The target was a DUF4232 domain-containing protein from Actinomycetes, possibly a single domain of a longer chain. Its site was a face of beta strands bordered by loops, and the binder was a helical miniprotein of 65 residues.

Target sequence: MTADLQVSVTPDQGSAGHIGYLIGFTNTGQQSCSMFGYPGVSVVGGGNGTQIGQAADRHDWAHARVVVAPGATVTAGLLAVNIGDNGGPLADLCKVVDADGYRIYPPGNTAAAYVPQRNMKACSSDTHWLQVYPVTSRPLGH

Starting binder sequence: DVDELIEEYARRGGVSSEQKAELKLLARMYGLTEEEREEFRRAAETGDPSVLDRILERMRERPEQ

A model of the two together, with the target as the first chain:
């Protein structure tokens, strides 16, 4: 499943203290597949895939099984605290470090995809700063 | 414009940074119905502080289509 998916993470809109991201799962295979629920989302660094900080919490939200036809993309939302260089709204509760990118498990998959990000910062401490929503096949709004 | 509508509503205060960002993300992924858009427009005019919580609860429970 994961080998037949292209995973992307794209910033969307936000506020001064929080940023929304869209996680896209595109079926690059020849057969439809299905997904149910939440992706696993964590941040990695150190040039070696070491997880930095807490993985995203699953926001309690209604979800259903979605079918992903060849070439189709389904999306999950990720809400992050805008930690900046100094922790942002989390202040000293967030020990900010440099990071390399996202490690993302498509819903129901044990194999992860890596999505590199330039100039990424992450919370290395125990505080929770990421929330993820279930996948949807709904076309994105404007 | 849904983003403009959310910004106009949030300008009145009482909306946290998290709530504003969450609403924008959820509107992008799950949409706001015409009824929900009108509720925000009226809340911006009248100062109704409760509309955000009502719409978020409604969105949380809507089945995906």
């Amino acid at each position: 499943m994961t080998a037949d998916l292209q995973v992307s993470v794209t910033p969307d809109q936000g506020s001064a203290g929080h940023i929304g991201y869209l996680i896209g799962f595109t079926n690059t295979g020849q057969q439809s597949c299905s997904m149910f629920g939440y992706p696993g989302v964590s941040v990695v660094g150190g040039g070696n895939g070491t997880q930095i900080g807490q993985a995203a919490d699953r926001h309690d939200w209604a979800h259903a099984r979605v079918v992903v036809a060849p070439g189709a993309t389904v999306t999950a939302g990720l809400l992050a605290v805008n930690i900046g260089d100094n922790g942002g709204p989390l202040a000293d509760l967030c020990k900010v470090v440099d990071a390399d990118g996202y490690r993302i498990y498509p819903p129901g998959n044990t194999a992860a995809a890596y999505v590199p990000q330039r100039n990424m910062k992450a919370c290395s401490s125990d505080t929770h700063w990421l929330q993820v929503y279930p996948v949807t096949s709904r076309p994105l709004g404007h | 414009d849904v983003d403009e509508l959310i910004e106009e509503y949030a300008r009145r205060g009482g909306v946290s940074s998290e709530q504003k960002a969450e609403l924008k993300l959820l509107a992008r992924m799950y949409g706001l119905t015409e009824e929900e858009r009108e509720e925000f427009r009226r809340a911006a005019e009248t100062g109704d502080p409760s509309v955000l919580d009502r719409i978020l609860e409604r969105m949380r429970e809507r089945p995906e289509q």

At the outset, the binder's second helix lay across the target's strands, from Gly14 and His18 to Gly77 and Tyr133. Its fourth helix met the target loop holding Trp61, and its first reached target Gln13. All structures and effects on binding described here came from computational prediction, and none was measured. Each trial was made on, and compared with, the best design so far, called the template.

The first trial changed binder Arg60 to Gln, and predicted affinity was about the same. In the fourth helix, the arginine had rested against the target's Asp60 and Trp61 and shared a backbone hydrogen bond with its Ala62. Glutamine kept the contact with Trp61 and also bonded to the Ala62 backbone, so a neutral polar residue apparently served about as well. The template kept its arginine.

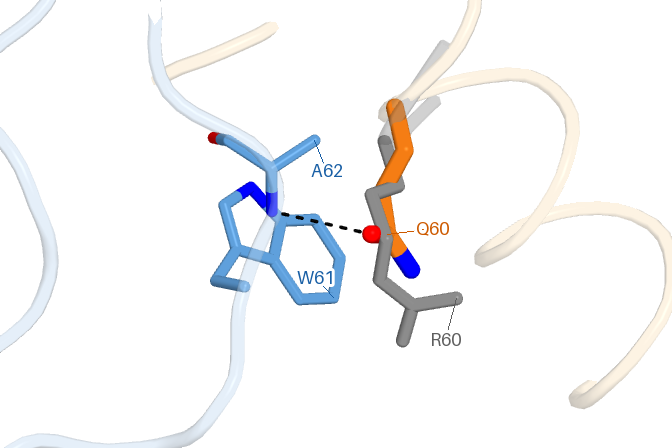
Arg60 to Gln beside target Trp61 and Ala62, with the old binder laid onto the new pose, the old side chain gray, the new one orange and target residues blue. In every panel, a dashed line is a polar contact in that particular model; the text follows the consensus of the predictions, so the two can differ.

Trial two paired binder Ala27 to Ile with Glu64 to Lys, and the variant underperformed in silico. Glu64, near the binder's end, had hydrogen-bonded to the target loop from Thr136 to Arg138, whereas lysine found no stable partner. Ala27, in the second helix, had only grazed target Gly141, and isoleucine made no lasting contact either. The lost bonds may have mattered, but the two mutations could not be separated, and neither was kept.

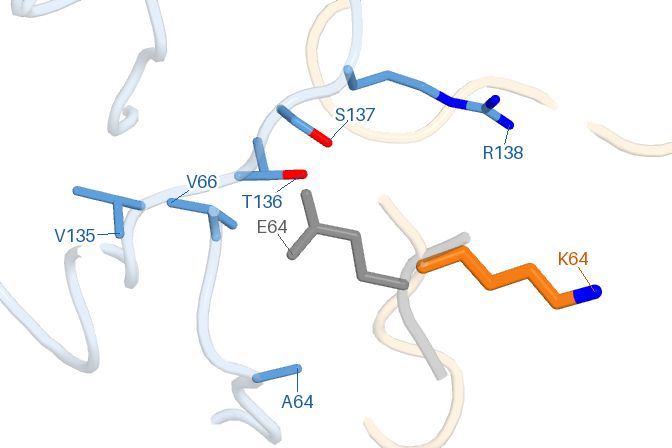
Glu64 to Lys, with target Thr136, Ser137 and Arg138.

In trial three, binder Gly31 to Glu was predicted to weaken binding. This position, in the loop after the second helix, only brushed target Arg138. Glutamate did no more, forming no salt bridge despite the opposite charge, and binder Arg28 lost its contacts with target Leu140 and Gly141. Glycine allows backbone angles that other residues resist, and the turn may have needed that freedom.

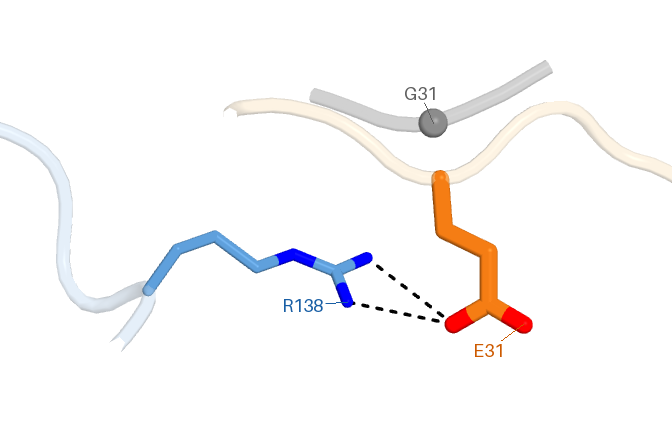
Gly31 to Glu, near target Arg138.

Trial four took binder Pro63 to Ala, and predicted affinity was higher. The proline, late in the fourth helix, had no consistent contact with the target. Alanine settled against target Ala62, as did the neighbouring binder Glu64, while binder Tyr30 gained a hydrogen bond to target Trp61. Proline lacks the backbone hydrogen that a helix uses, so replacing it may have let the helix end sit better. This variant became the template.

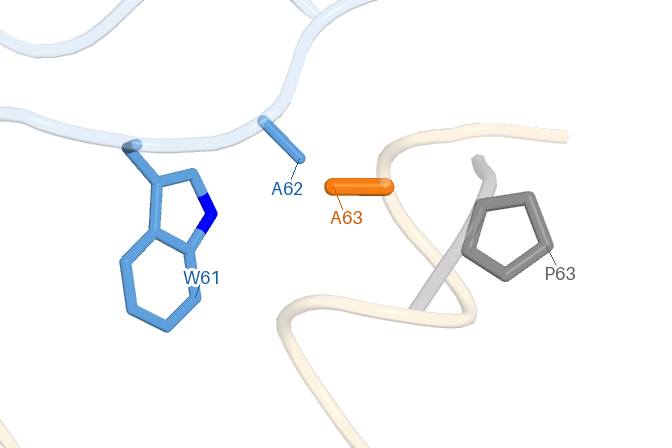
Pro63 to Ala, with target Trp61 and Ala62.

Binder Gly31 to Ser, in trial five, gave what was expected to be a weaker binder. A faint contact with target Arg138 was exchanged for an equally faint one with His142, which explained little. With a small neutral residue now faring poorly as well as a charged one, the loop's need for glycine seemed the likelier reason. Gly31 stayed.

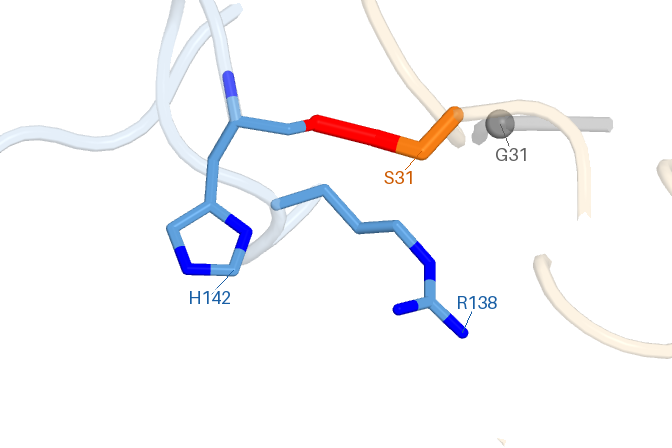
Gly31 to Ser, near target Arg138 and His142.

Trial six changed binder Glu64 to Arg and left predicted affinity essentially unchanged. In this template the glutamate simply leaned on target Ala62, without the hydrogen bonds it had made at the start, and arginine leaned there too. Either charge seemed acceptable for such a contact, and the template remained as it was.

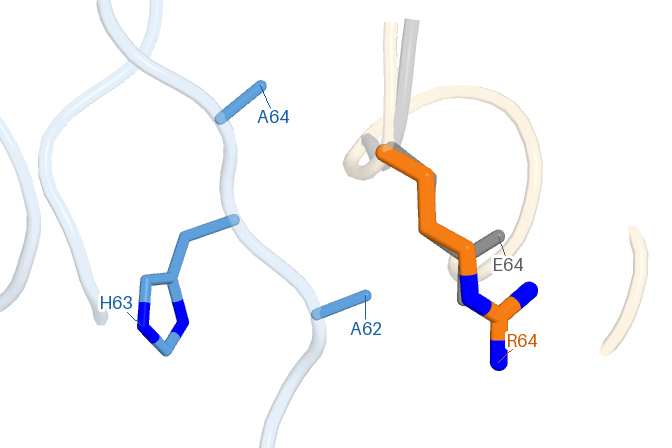
Glu64 to Arg, with target Ala62, His63 and Ala64.

Trial seven combined binder Met29 to Leu with Met59 to Leu, and the pair outperformed the template in silico. In the second helix, Met29 had covered the target's Ala76, Gly77 and Tyr133, while the leucine lay against Thr75. In the fourth helix, Leu59 met target Trp61 just as methionine had, and binder Ala63 now reached that ring too. Leucine is hydrophobic like methionine but less flexible, which may have made it cheaper to hold in place. Neither mutation could be credited alone, and both were carried forward.

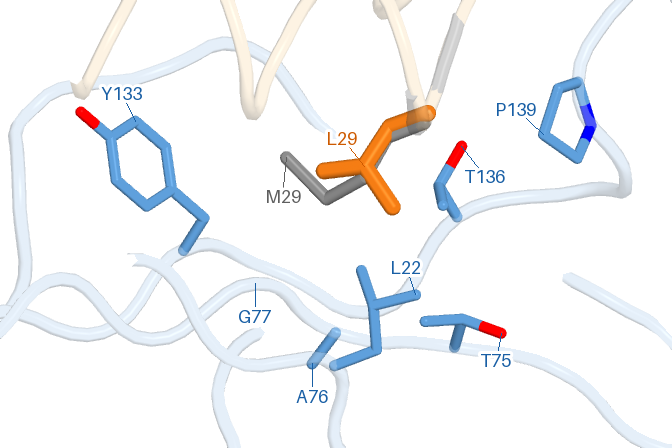
Met29 to Leu, with target Thr75, Ala76, Gly77 and Tyr133.

In trial eight, binder Leu25 to Glu made predicted affinity far lower. The leucine sat in the middle of the second helix, pressed against target Gly77 and Tyr133. With glutamate, the complex could not be modelled reliably, so there were no new contacts to interpret. A glycine leaves room on a strand for a hydrophobic side chain, and burying a carboxylate there was probably very costly. The mutation was dropped.

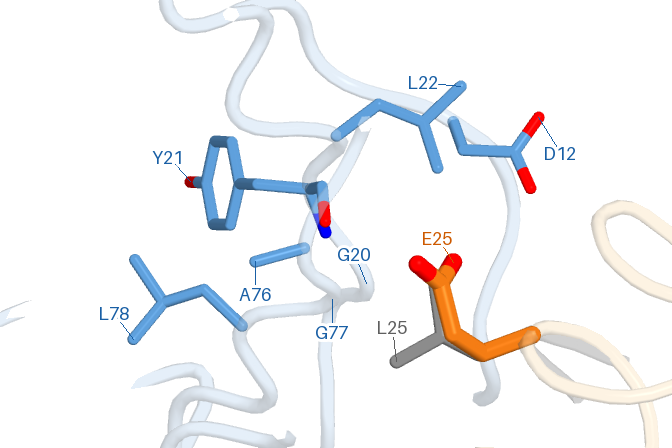
Leu25 to Glu, laid onto the earlier design's pose, with target Gly20, Leu22, Gly77 and Leu78.

Trial nine, binder Glu64 to Pro, was predicted to weaken binding greatly. Where glutamate had rested on target Ala62, proline only skimmed that loop. Binder Ala63 also lost its hold on target Ala62, and binder Glu22 no longer lay against Tyr133. Since arginine had been tolerated here, the likely problem was proline distorting the end of the helix. The template was unchanged.

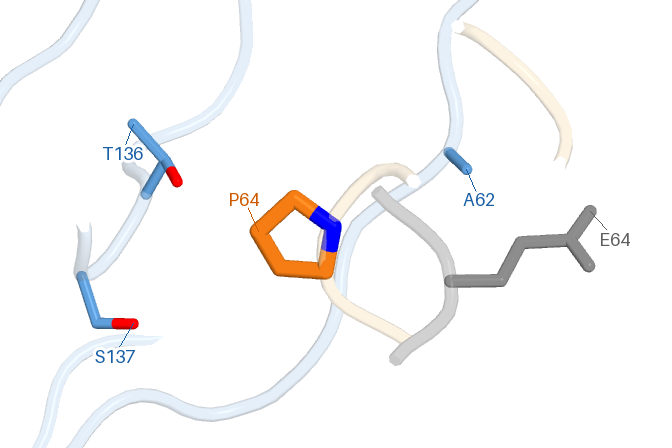
Glu64 to Pro, with target Ala62, Thr136 and Ser137.

With binder Leu59 to Glu, in trial ten, the design was expected to be a much weaker binder. Leucine, like methionine before it, had offered a nonpolar surface to target Trp61. The glutamate variant yielded no trustworthy binding arrangement. A charge presumably suited that aromatic ring poorly, and it may also have unsettled the binder's own fold. Leu59 was retained.

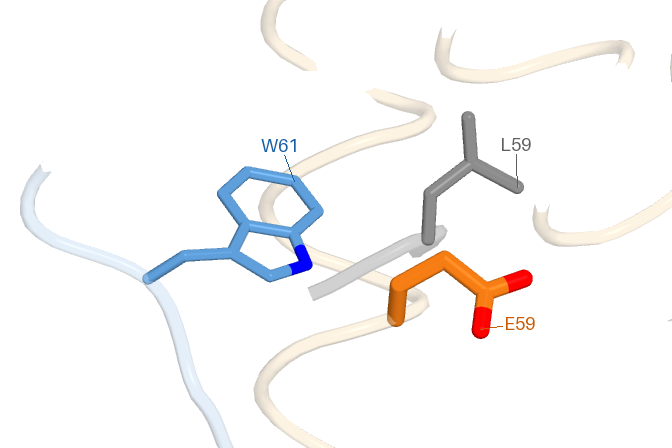
Leu59 to Glu, laid onto the earlier design's pose, beside target Trp61.

Trial eleven made binder Asp3 to Ala together with Leu25 to Ile, and predicted affinity was lower. In the first helix, Asp3 had lain against target Gln13, which alanine hardly reached. Ile25 contacted the target's Gly20 and Leu22 in place of Gly77 and Tyr133. Isoleucine branches closer to the backbone than leucine, so it may have fitted this spot less well, but the cost could have come from either mutation. Both were set aside.

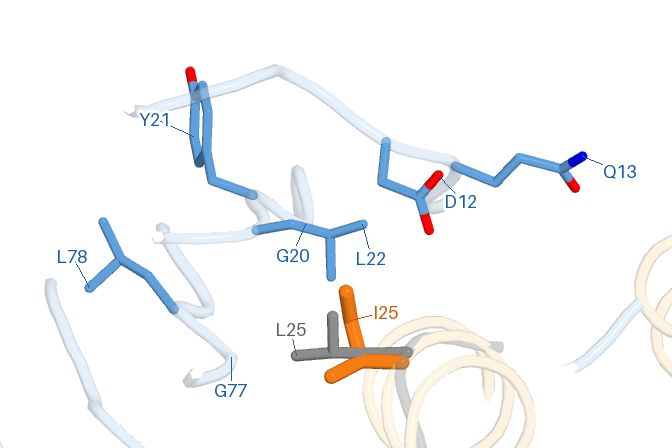
Leu25 to Ile, with target Gly20, Leu22 and Gly77.

Binder Leu26 to Arg, in trial twelve, underperformed in silico by a wide margin. The leucine, on the second helix, had nestled against target Trp61 and Tyr133. Arginine still touched both and added hydrogen bonds to the target's His59 and Tyr133, but binder Glu22 lost its bonds to those same residues. Arginine thus appeared to displace an existing partner while bringing a charge into an aromatic patch. The template kept leucine.

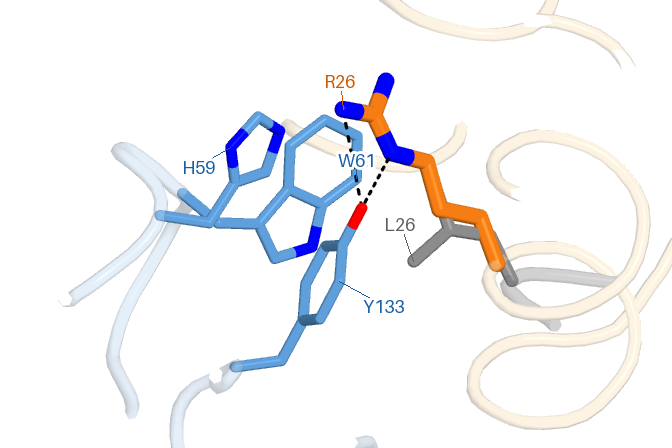
Leu26 to Arg, with target His59, Trp61 and Tyr133.

In trial thirteen, binder Asp3 to Phe was predicted to strengthen binding. Both residues lay against target Gln13, and the only other change was that binder Lys24 lost a contact with target Gly14. The contacts therefore did not explain the gain, though a broad, uncharged ring might cover the glutamine better than a short carboxylate. Phe3 joined the template.

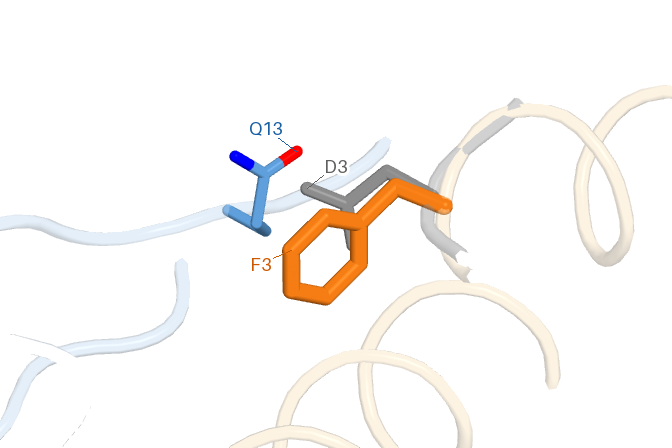
Asp3 to Phe, beside target Gln13.

Trial fourteen changed binder Glu18 to Met, with no clear shift in predicted affinity. Early in the second helix, the glutamate had rested on target His18 and hydrogen-bonded to Gln131. Methionine gave up that bond but stayed against the histidine and gained a backbone hydrogen bond with it. The link to Gln131 therefore looked replaceable, although the template kept Glu18.

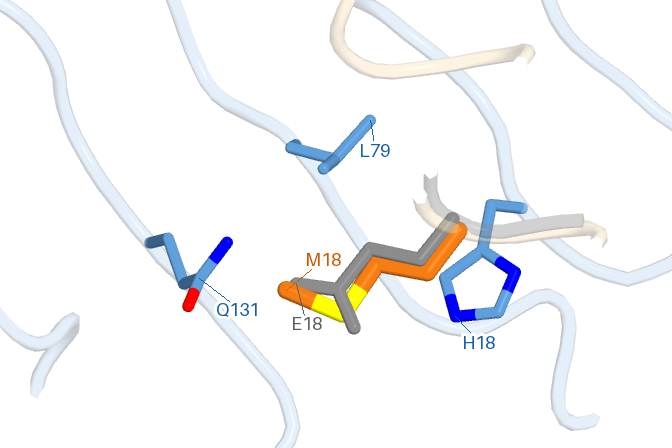
Glu18 to Met, with target His18, Leu79 and Gln131.

Trial fifteen joined binder Glu18 to Leu with Lys24 to Leu, and predicted affinity was much lower. Leu18 still touched target His18 but could not bond to Gln131. Leu24, further along the same helix, lay against target Gln13 and Gly14 without the lysine's hydrogen bond to the Gly14 backbone. Elsewhere, binder Arg60 lost its salt bridge to target Asp60. The tolerance for Met18 cast some suspicion on position 24, but leucine was not tested alone at either site. Neither mutation was kept.

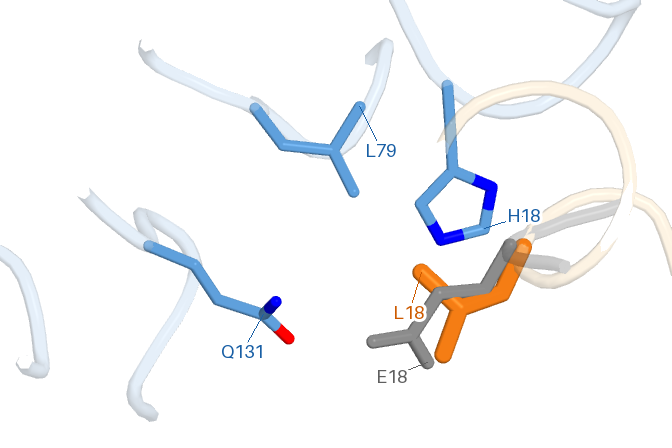
Glu18 to Leu, with target His18, Leu79 and Gln131.

In trial sixteen, binder Leu56 to Lys with Glu64 to Arg produced what was expected to be a stronger binder. In the fourth helix, Lys56 only grazed target Trp61, as leucine had, and Arg64 rested on target Ala62, as glutamate had. Binder Leu29 gained a contact with target Gly77, but the contacts offered little else by way of explanation. Arg64 alone had been neutral on an earlier template, which hinted at Lys56 or the combination without proving either. Both mutations were kept.

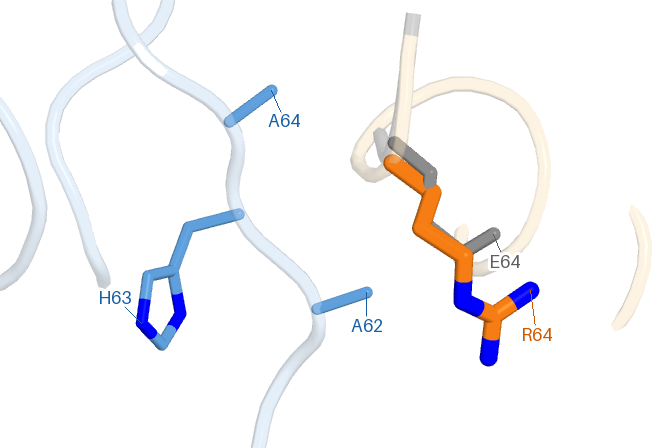
Glu64 to Arg, with target Ala62, His63 and Ala64.

That design was the best overall, with a confidently modelled interface and a predicted affinity far higher than that of the start. It carried Phe3, Leu29, Lys56, Leu59, Ala63 and Arg64 as its mutations.

Final binder sequence: DVFELIEEYARRGGVSSEQKAELKLLARLYGLTEEEREEFRRAAETGDPSVLDRIKERLRERARQ

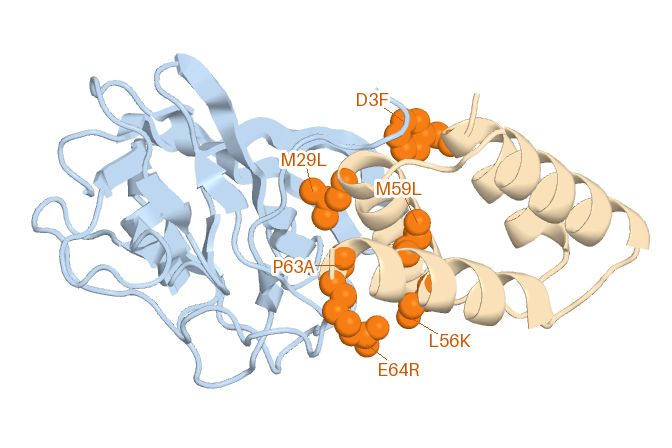
The whole final complex, with the target pale blue, the binder pale orange and side chains that differ from the start as orange spheres.

Taken together, the predictions favored a hydrophobic centre on the binder's second helix: Leu25 over target Gly77 and Tyr133, Leu26 against Trp61 and Tyr133, and Leu29 and Tyr30 alongside. Around that centre, the best model held polar links from binder Ser17 to target Ser15 and His18, from binder Glu22 to target His59 and Tyr133, from binder Lys24 to the target's Gly14 backbone, and from binder Arg28 to target Asp12. Of these binder residues, only Lys24 was ever mutated, and never alone.

At the edges, the predictions favored phenylalanine at binder position 3, glycine at 31, a nonpolar residue at 59 and alanine at 63, while positions 18, 60 and 64 allowed some variety. They argued against proline at 63 or 64, and against placing a charge at 25, 26 or 59, where the target's aromatic rings appeared to want hydrophobic partners.